Nanobody variants against an ABM domain protein

The target is an ABM domain-containing protein, and the sequence used here may be just one domain of it.

Target sequence: MKISNPDWILMANLTIVAHINAKEDQVELVKSELLKLIPPTLKEEGCLNYDLHQDNENPAHFMFYENWESRELWQQHSAGQPLKDFGAATEGAVEGIQIHEMTQIV

Starting nanobody: DVQLVESGGGLVQAGGSLRLSCAASGFKVRISVMYWGRQAPGKGREWVSGIAGRDGRIAYASSVKGRFTISRDNAKNTLYLQMNNLKPEDTALYYCAKAVRTARGEYDYWGQGTQVTVSS

Predicted complex (target, then binder):
Amino acid sequence: MKISNPDWILMANLTIVAHINAKEDQVELVKSELLKLIPPTLKEEGCLNYDLHQDNENPAHFMFYENWESRELWQQHSAGQPLKDFGAATEGAVEGIQIHEMTQIV
Amino acid sequence: DVQLVESGGGLVQAGGSLRLSCAASGFKVRISVMYWGRQAPGKGREWVSGIAGRDGRIAYASSVKGRFTISRDNAKNTLYLQMNNLKPEDTALYYCAKAVRTARGEYDYWGQGTQVTVSS
């Protein structure tokens, strides 16, 4: 049974915007491996959303929009096995990853 | 794998004090949303006090503010509730809980509880 007080669970969220740029000949591999991250991440403590996007003008560019309950819980995700597996499976396939830690204003 | 074991309850006269403990395993108290709740005979469960995250943000139900103090010992992975100036109305089964929020839903893990009885 859940008993909570909403006042202390106020929106102290961390927003993550992560850009992933695949090599041009590796787009489908990177996409399929990014998709594998979603089911386990949606079940992780502190994950409030985990939305994967692909750039309409650059299919090699992917973006995650994420909200996390805290930076510490996001750091556990970042060090987790699914991301290690992603790194191993896409070794040499990713041009770059850029991560922005943000605070929601409105 | 998550376990919560409360202790420290007992019989105490009004005006007295008790300190409850909640030993946690299977997760880190330091980074979790933890709270104490209670259930009095014939009443629903009531949220009492919570502590959350690395910063240790704390909140109290109005009925206990100024009398109860929540704390944690991160090295021992243990949550505490210091209860002072106890009243008969504080008589209840006290339990600690870990609140979990995910993209798929919210759910709590609960201990078995420890009985606090305050005689007038």
């Amino acid at each position: 049974m859940k008993i909570s007080n909403p006042d202390w669970i106020l929106m102290a969220n961390l927003t993550i915007v992560a850009h992933i740029n695949a090599k041009e000949d590796q787009v489908e591999l990177v996409k399929s491996e990014l998709l594998k991250l979603i089911p386990p991440t949606l079940k992780e403590e502190g994950c409030l959303n985990y939305d994967l996007h692909q750039d309409n003008e650059n299919p090699a560019h992917f973006m995650f929009y994420e909200n996390w309950e805290s930076r510490e819980l996001w750091q556990q995700h970042s060090a987790g096995q699914p991301l290690k597996d992603f790194g191993a499976a896409t070794e040499g396939a990713v041009e770059g990853i850029q991560i922005h830690e943000m605070t929601q204003i409105v | 794998d998550v376990q919560l074991v409360e202790s420290g309850g007992g019989l105490v006269q009004a005006g007295g004090s008790l300190r409850l403990s909640c030993a946690a395993s299977g997760f880190k108290v330091r980074i979790s949303v933890m709270y104490w709740g209670r259930q009095a005979p014939g009443k629903g469960r009531e949220w009492v006090s919570g502590i959350a995250g690395r910063d240790g943000r704390i909140a109290y139900a109005s009925s206990v503010k100024g009398r109860f103090t929540i704390s944690r010992d991160n090295a021992k992975n243990t949550l505490y509730l210091q209860m002072n100036n106890l009243k008969p109305e504080d008589t209840a089964l006290y339990y600690c809980a870990k609140a979990v929020r995910t993209a798929r839903g919210e759910y709590d893990y609960w201990g078995q509880g420890t009985q606090v009885t305050v005689s007038s």

The site spans three parts of the target. Its N-terminal stretch offers the nonpolar M1, I3, W8 and L10 alongside K2. A segment from L42 to N49 runs from a helix through a loop containing E45 and into a strand, while E69 and E72 add an acidic patch.

All structures and binding outcomes here are computational estimates, and none has been measured. Numbering is sequential along each chain, not by an antibody scheme. Every substitution is in the binder, and each variant is built on the current lead, the best design so far.

We begin with R54S and D55E in CDR2. R54 forms a salt bridge with target E72, while D55 has no steady contact. This pair versus the starting design: predicted to bind more strongly. S54 hydrogen-bonds to target E72, and E55 remains free. A short polar side chain may suit that spot, though either substitution could be responsible. This variant becomes the current lead.

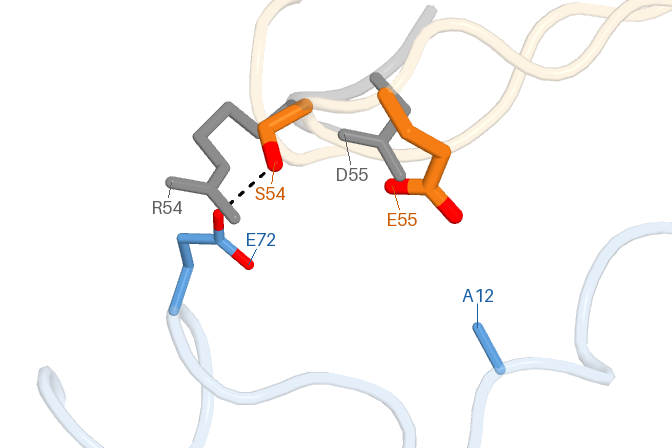
R54S and D55E near target A12 and E72, with old side chains in gray, new ones in orange and target residues in blue. The close-ups each come from a single predicted structure, whose polar contacts are dashed; only those that persist from model to model count as bonds in the text.

Next come V33M in CDR1 and R101L in CDR3. V33 grazes target I9, while R101 salt-bridges target E69 and shares a backbone hydrogen bond with target G46. When you put these into the binder, predicted affinity falls sharply, and no reliable pose emerges. Leucine cannot form the salt bridge, which is one plausible cause.

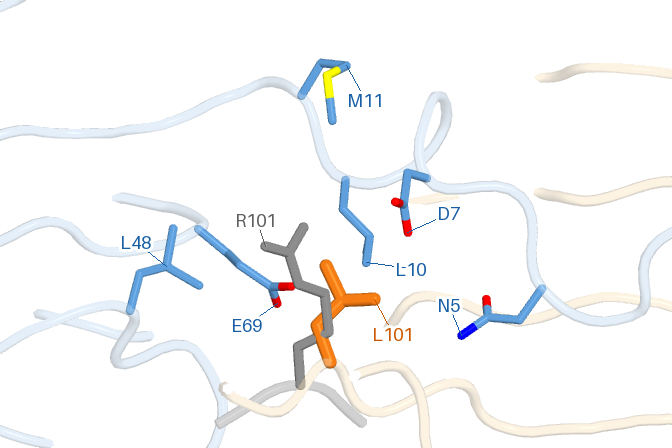
R101L laid onto the earlier pose, with target L10, L48 and E69.

R101T and T102V change that same arginine and its neighbor, which rests against target K43 and E44. With this pair, the modelled association seems to deteriorate badly. The binder has no convincing placement, and the missing positive charge is again a suspect.

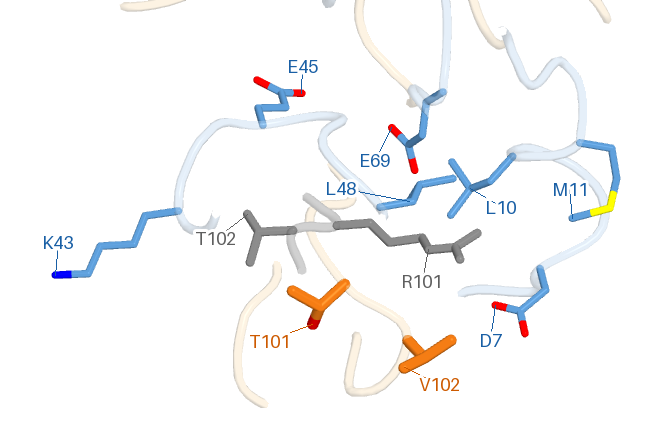
R101T and T102V laid onto the earlier pose, with target K43, E45 and E69.

I31V and Y35N both lie in CDR1, where I31 leans on target E72 and Y35 has no steady partner in the current lead. It would seem that they leave predicted affinity far lower. There is no dependable pose to inspect, but shrinking both side chains may cost packing, at the interface or within the nanobody.

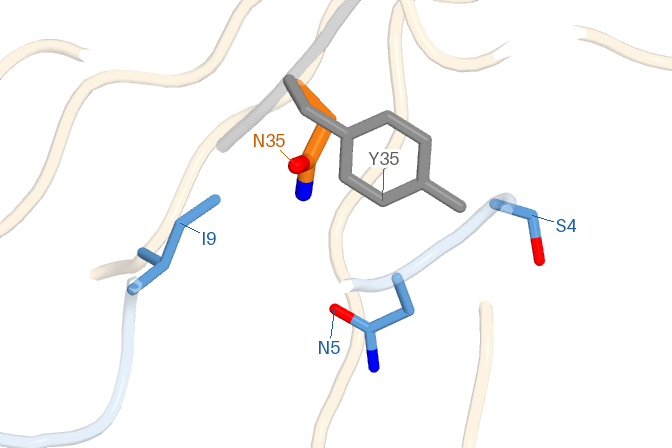
Y35N laid onto the earlier pose, with target S4, N5 and I9.

E55R reverses the charge of a CDR2 residue that makes no lasting target contact. E55R versus the current lead: much weaker predicted binding, with no trustworthy pose. The contacts do not explain this.

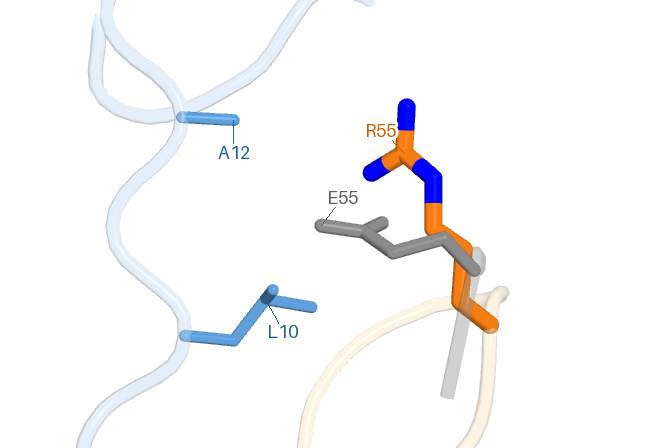
E55R with target L10 and A12.

D108L replaces a CDR3 aspartate that also has no steady partner in the current lead. When you put it into the binder, computed affinity falls. L108 gains no contact, so the cause may be indirect, perhaps a change in how the loop is supported.

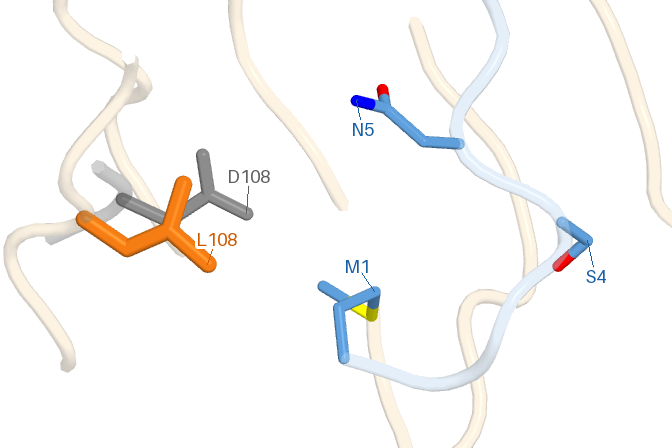
D108L with target M1, S4 and N5.

V33Y and R104F introduce two aromatic rings. V33 brushes target I9, and R104 in CDR3 lies against target L42. With both substitutions, the predicted association seems to deteriorate greatly, and no clear pose remains. Tyrosine may be too bulky at 33, though the phenylalanine could contribute.

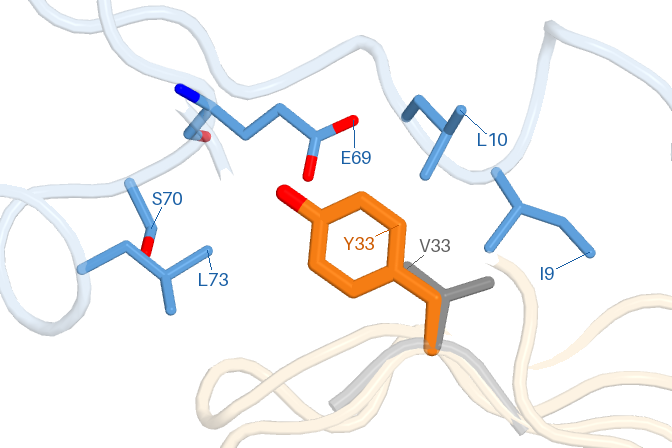
V33Y laid onto the earlier pose, with target I9, L10, E69 and L73.

A59L enlarges a CDR2 alanine sitting against target W8, and K98T replaces the CDR3 lysine that salt-bridges target E45. It would seem that they leave expected affinity far lower. Without a reliable pose, crowding at the tryptophan and loss of the charge pair are both reasonable guesses.

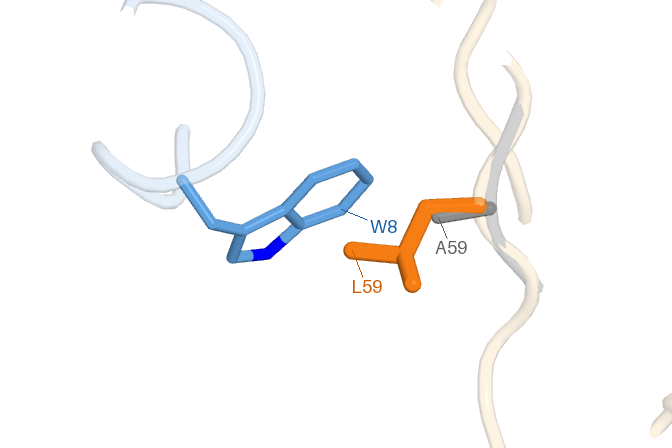
A59L laid onto the earlier pose, with target W8.

Y35T and R101K alter the unpartnered CDR1 tyrosine and the arginine paired with target E69. This variant versus the current lead: predicted to be far weaker, and not placed with any confidence. Lysine keeps the charge, so arginine's reach and hydrogen bonding may matter, unless T35 is the problem.

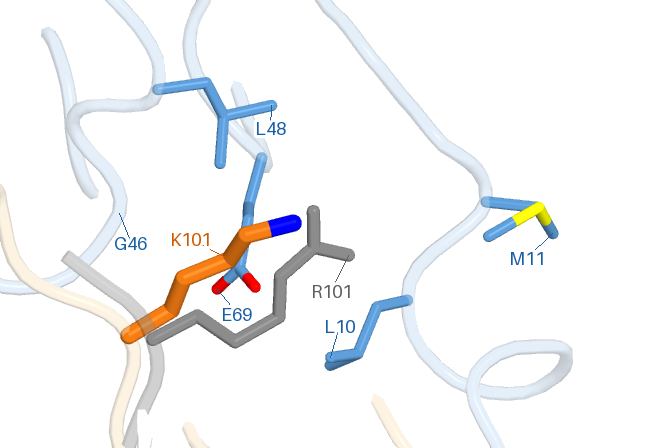
R101K laid onto the earlier pose, with target L10, G46, L48 and E69.

Y35L changes that tyrosine again, now with A99N at a CDR3 alanine that just reaches target E45. When you put these into the binder, predicted affinity holds. L35 grazes target N5, N99 grazes target N5 and E45, and binder W110 gains contact with target I3. An aromatic ring at 35 appears dispensable, at least in this pairing. The current lead stays.

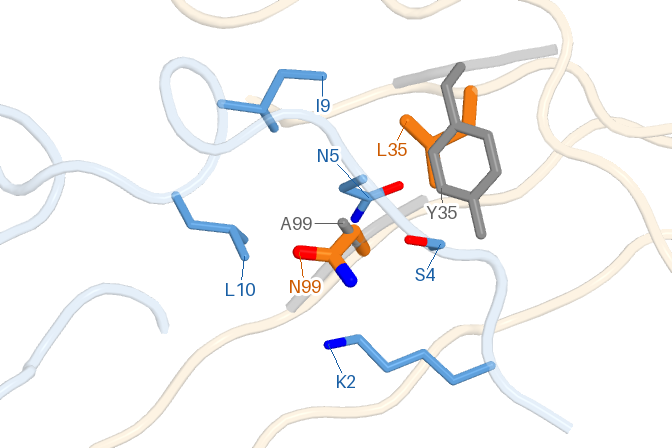
Y35L and A99N with target K2, S4, N5, I9 and L10.

S54K replaces the serine hydrogen-bonded to target E72, and V100Y replaces a CDR3 valine resting on target E45. With these two, the modelled association seems to deteriorate severely, leaving no credible pose. Lysine might be expected to suit a glutamate, but either larger side chain could be hard to fit.

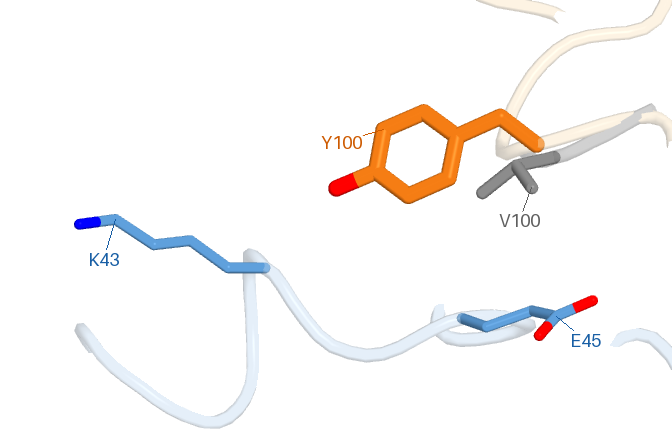
V100Y laid onto the earlier pose, with target K43 and E45.

S54R returns arginine to the position facing target E72, while A59F puts a ring where alanine meets target W8. It would seem that the pair leaves predicted affinity much lower, with the pose uncertain. Since the starting design accommodates R54, crowding by F59 is a likely contributor.

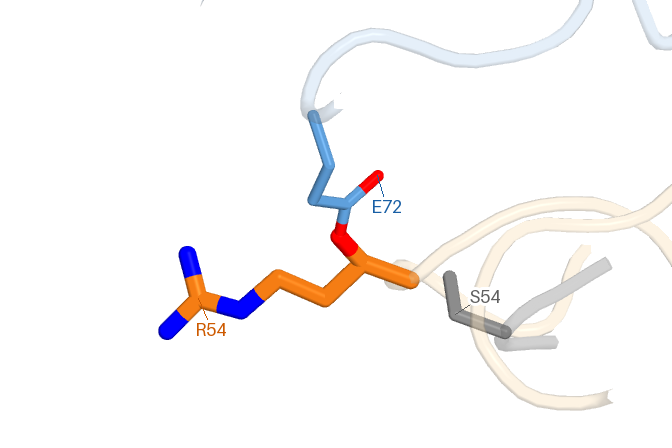
S54R with target E72.

A99L enlarges the alanine in light contact with target E45. A99L versus the current lead: stronger predicted binding. L99 lightly touches target N5, I9 and E45, and binder R101 gains a hydrogen bond to the backbone of target L10. Leucine may fill spare room and help settle CDR3. This substitution is carried forward.

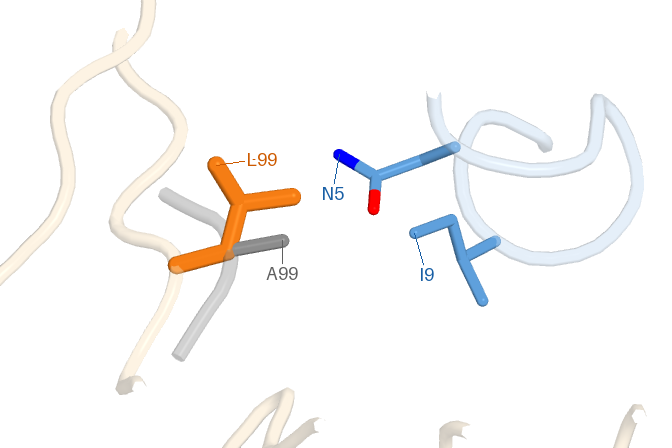
A99L with target N5 and I9.

A103L and E106W are both in CDR3. A103 nestles against target L42, C47 and L48, making backbone hydrogen bonds to the first two, while E106 skims target K2 and L10. When you put these into the binder, computed affinity falls steeply and no dependable pose results. The alanine's niche probably has little room for leucine, though tryptophan may also interfere.

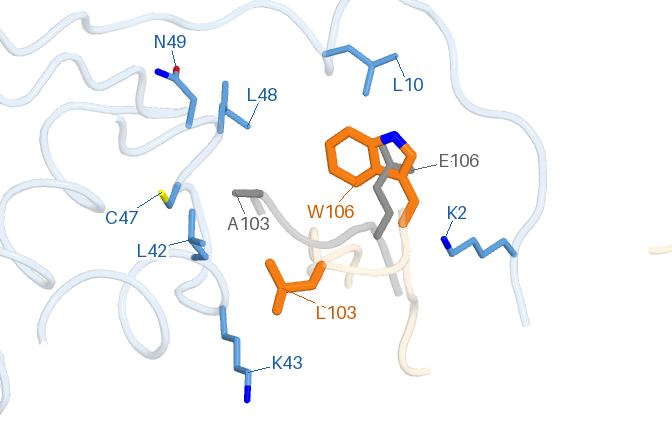
A103L and E106W laid onto the earlier pose, with target K2, L10, L42, C47 and L48.

S54M and A59V revisit the serine bonded to target E72 and the alanine against target W8. With this pair, the predicted association seems to deteriorate greatly. M54 and V59 keep those partners, but the hydrogen bond is gone. Binder Y35 gains contact with target W8, while binder W47 loses target P6 and binder R101 loses its packing against target L10. The added bulk may shift the binder in its site.

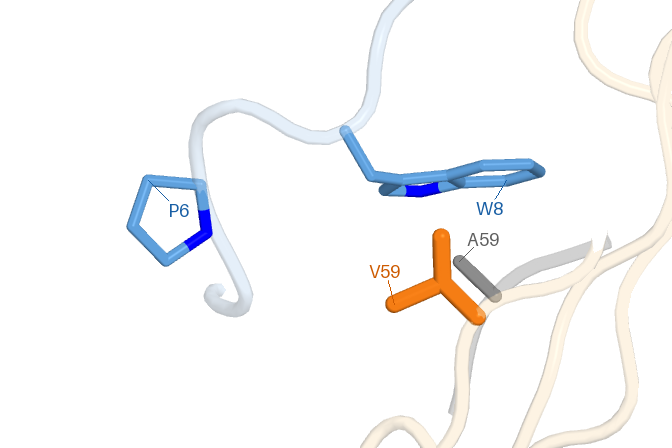
A59V with target P6 and W8.

R104F and E106Q replace an arginine that meets target L42 through packing and a backbone hydrogen bond, and the glutamate skimming target K2 and L10. It would seem that they leave modelled affinity lower. F104 lies against target L42 and K43 without the backbone bond, and Q106 has no steady partner. Binder V33 gains target W8, but binder Y35, R45 and W47 all lose target I3, suggesting a looser hold on the N-terminus.

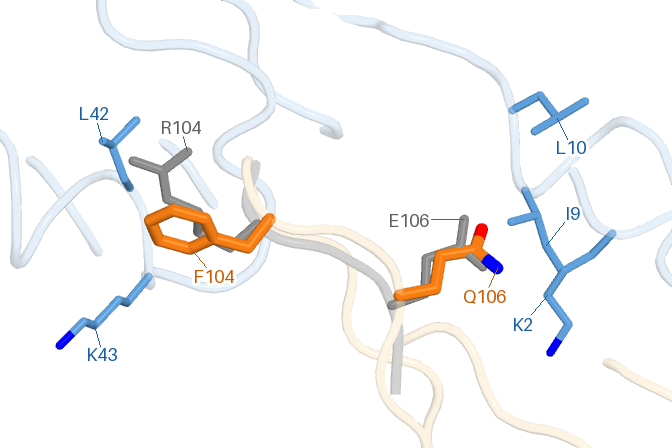
R104F and E106Q with target K2, L10, L42 and K43.

R30S and V33I sit in CDR1, where R30 grazes target E72 and V33 grazes target I9 and E69. This pair versus the current lead: predicted to bind more strongly. S30 makes no steady contact, while I33 now packs against target E69. One extra carbon may improve the fit where methionine and tyrosine add too much, although R30S could share the credit. Both are kept.

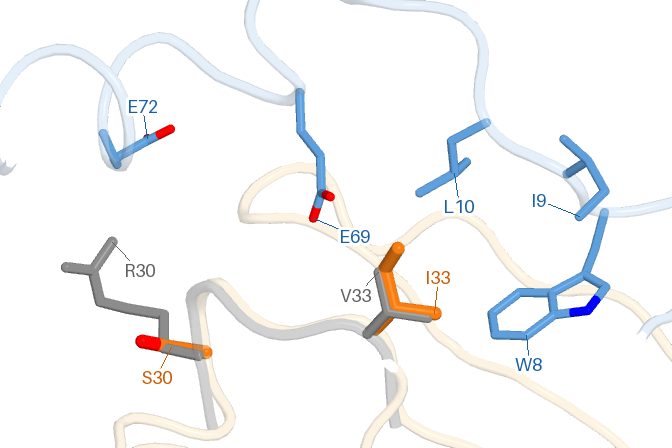
V33I and R30S with target W8, I9, E69 and E72.

That variant is the best overall, carrying R30S, V33I, R54S, D55E and A99L. It is predicted to bind far better than the start, with moderate confidence in the modelled interface.

Final nanobody: DVQLVESGGGLVQAGGSLRLSCAASGFKVSISIMYWGRQAPGKGREWVSGIAGSEGRIAYASSVKGRFTISRDNAKNTLYLQMNNLKPEDTALYYCAKLVRTARGEYDYWGQGTQVTVSS

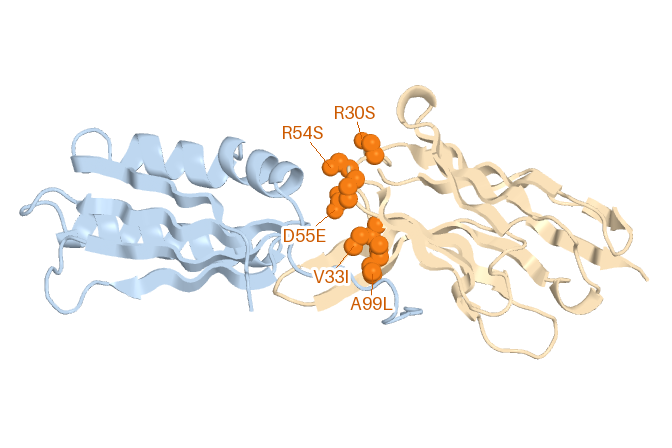
The whole final complex, with the target in pale blue, the binder in pale orange and side chains that differ from the start as orange spheres.

The predictions favor a binder whose CDR3 carries the interface. Binder R101, A103 and R104 make backbone hydrogen bonds to target G46, C47 and L42, with binder V100 and T102 packed alongside. Arginine at 101 also reaches target L10 and E69, and alanine at 103 fits a snug niche. Charges are matched, binder K98 with target E45 and binder E106 with target K2, and leucine is favored over alanine at 99.

Around that loop, the favored binder has isoleucines at 31 and 33 against target E72 and E69, a small hydrogen-bonding residue at 54, and alanines at 52 and 59 against target W8. Framework R45, W47, Y95 and W110 cover the target's N-terminal stretch. The predictions argue directly against arginine at binder position 55 and leucine at 108. They also discourage replacing R101 or adding much bulk at 33, 59, 100 or 103, though those warnings rest on paired substitutions.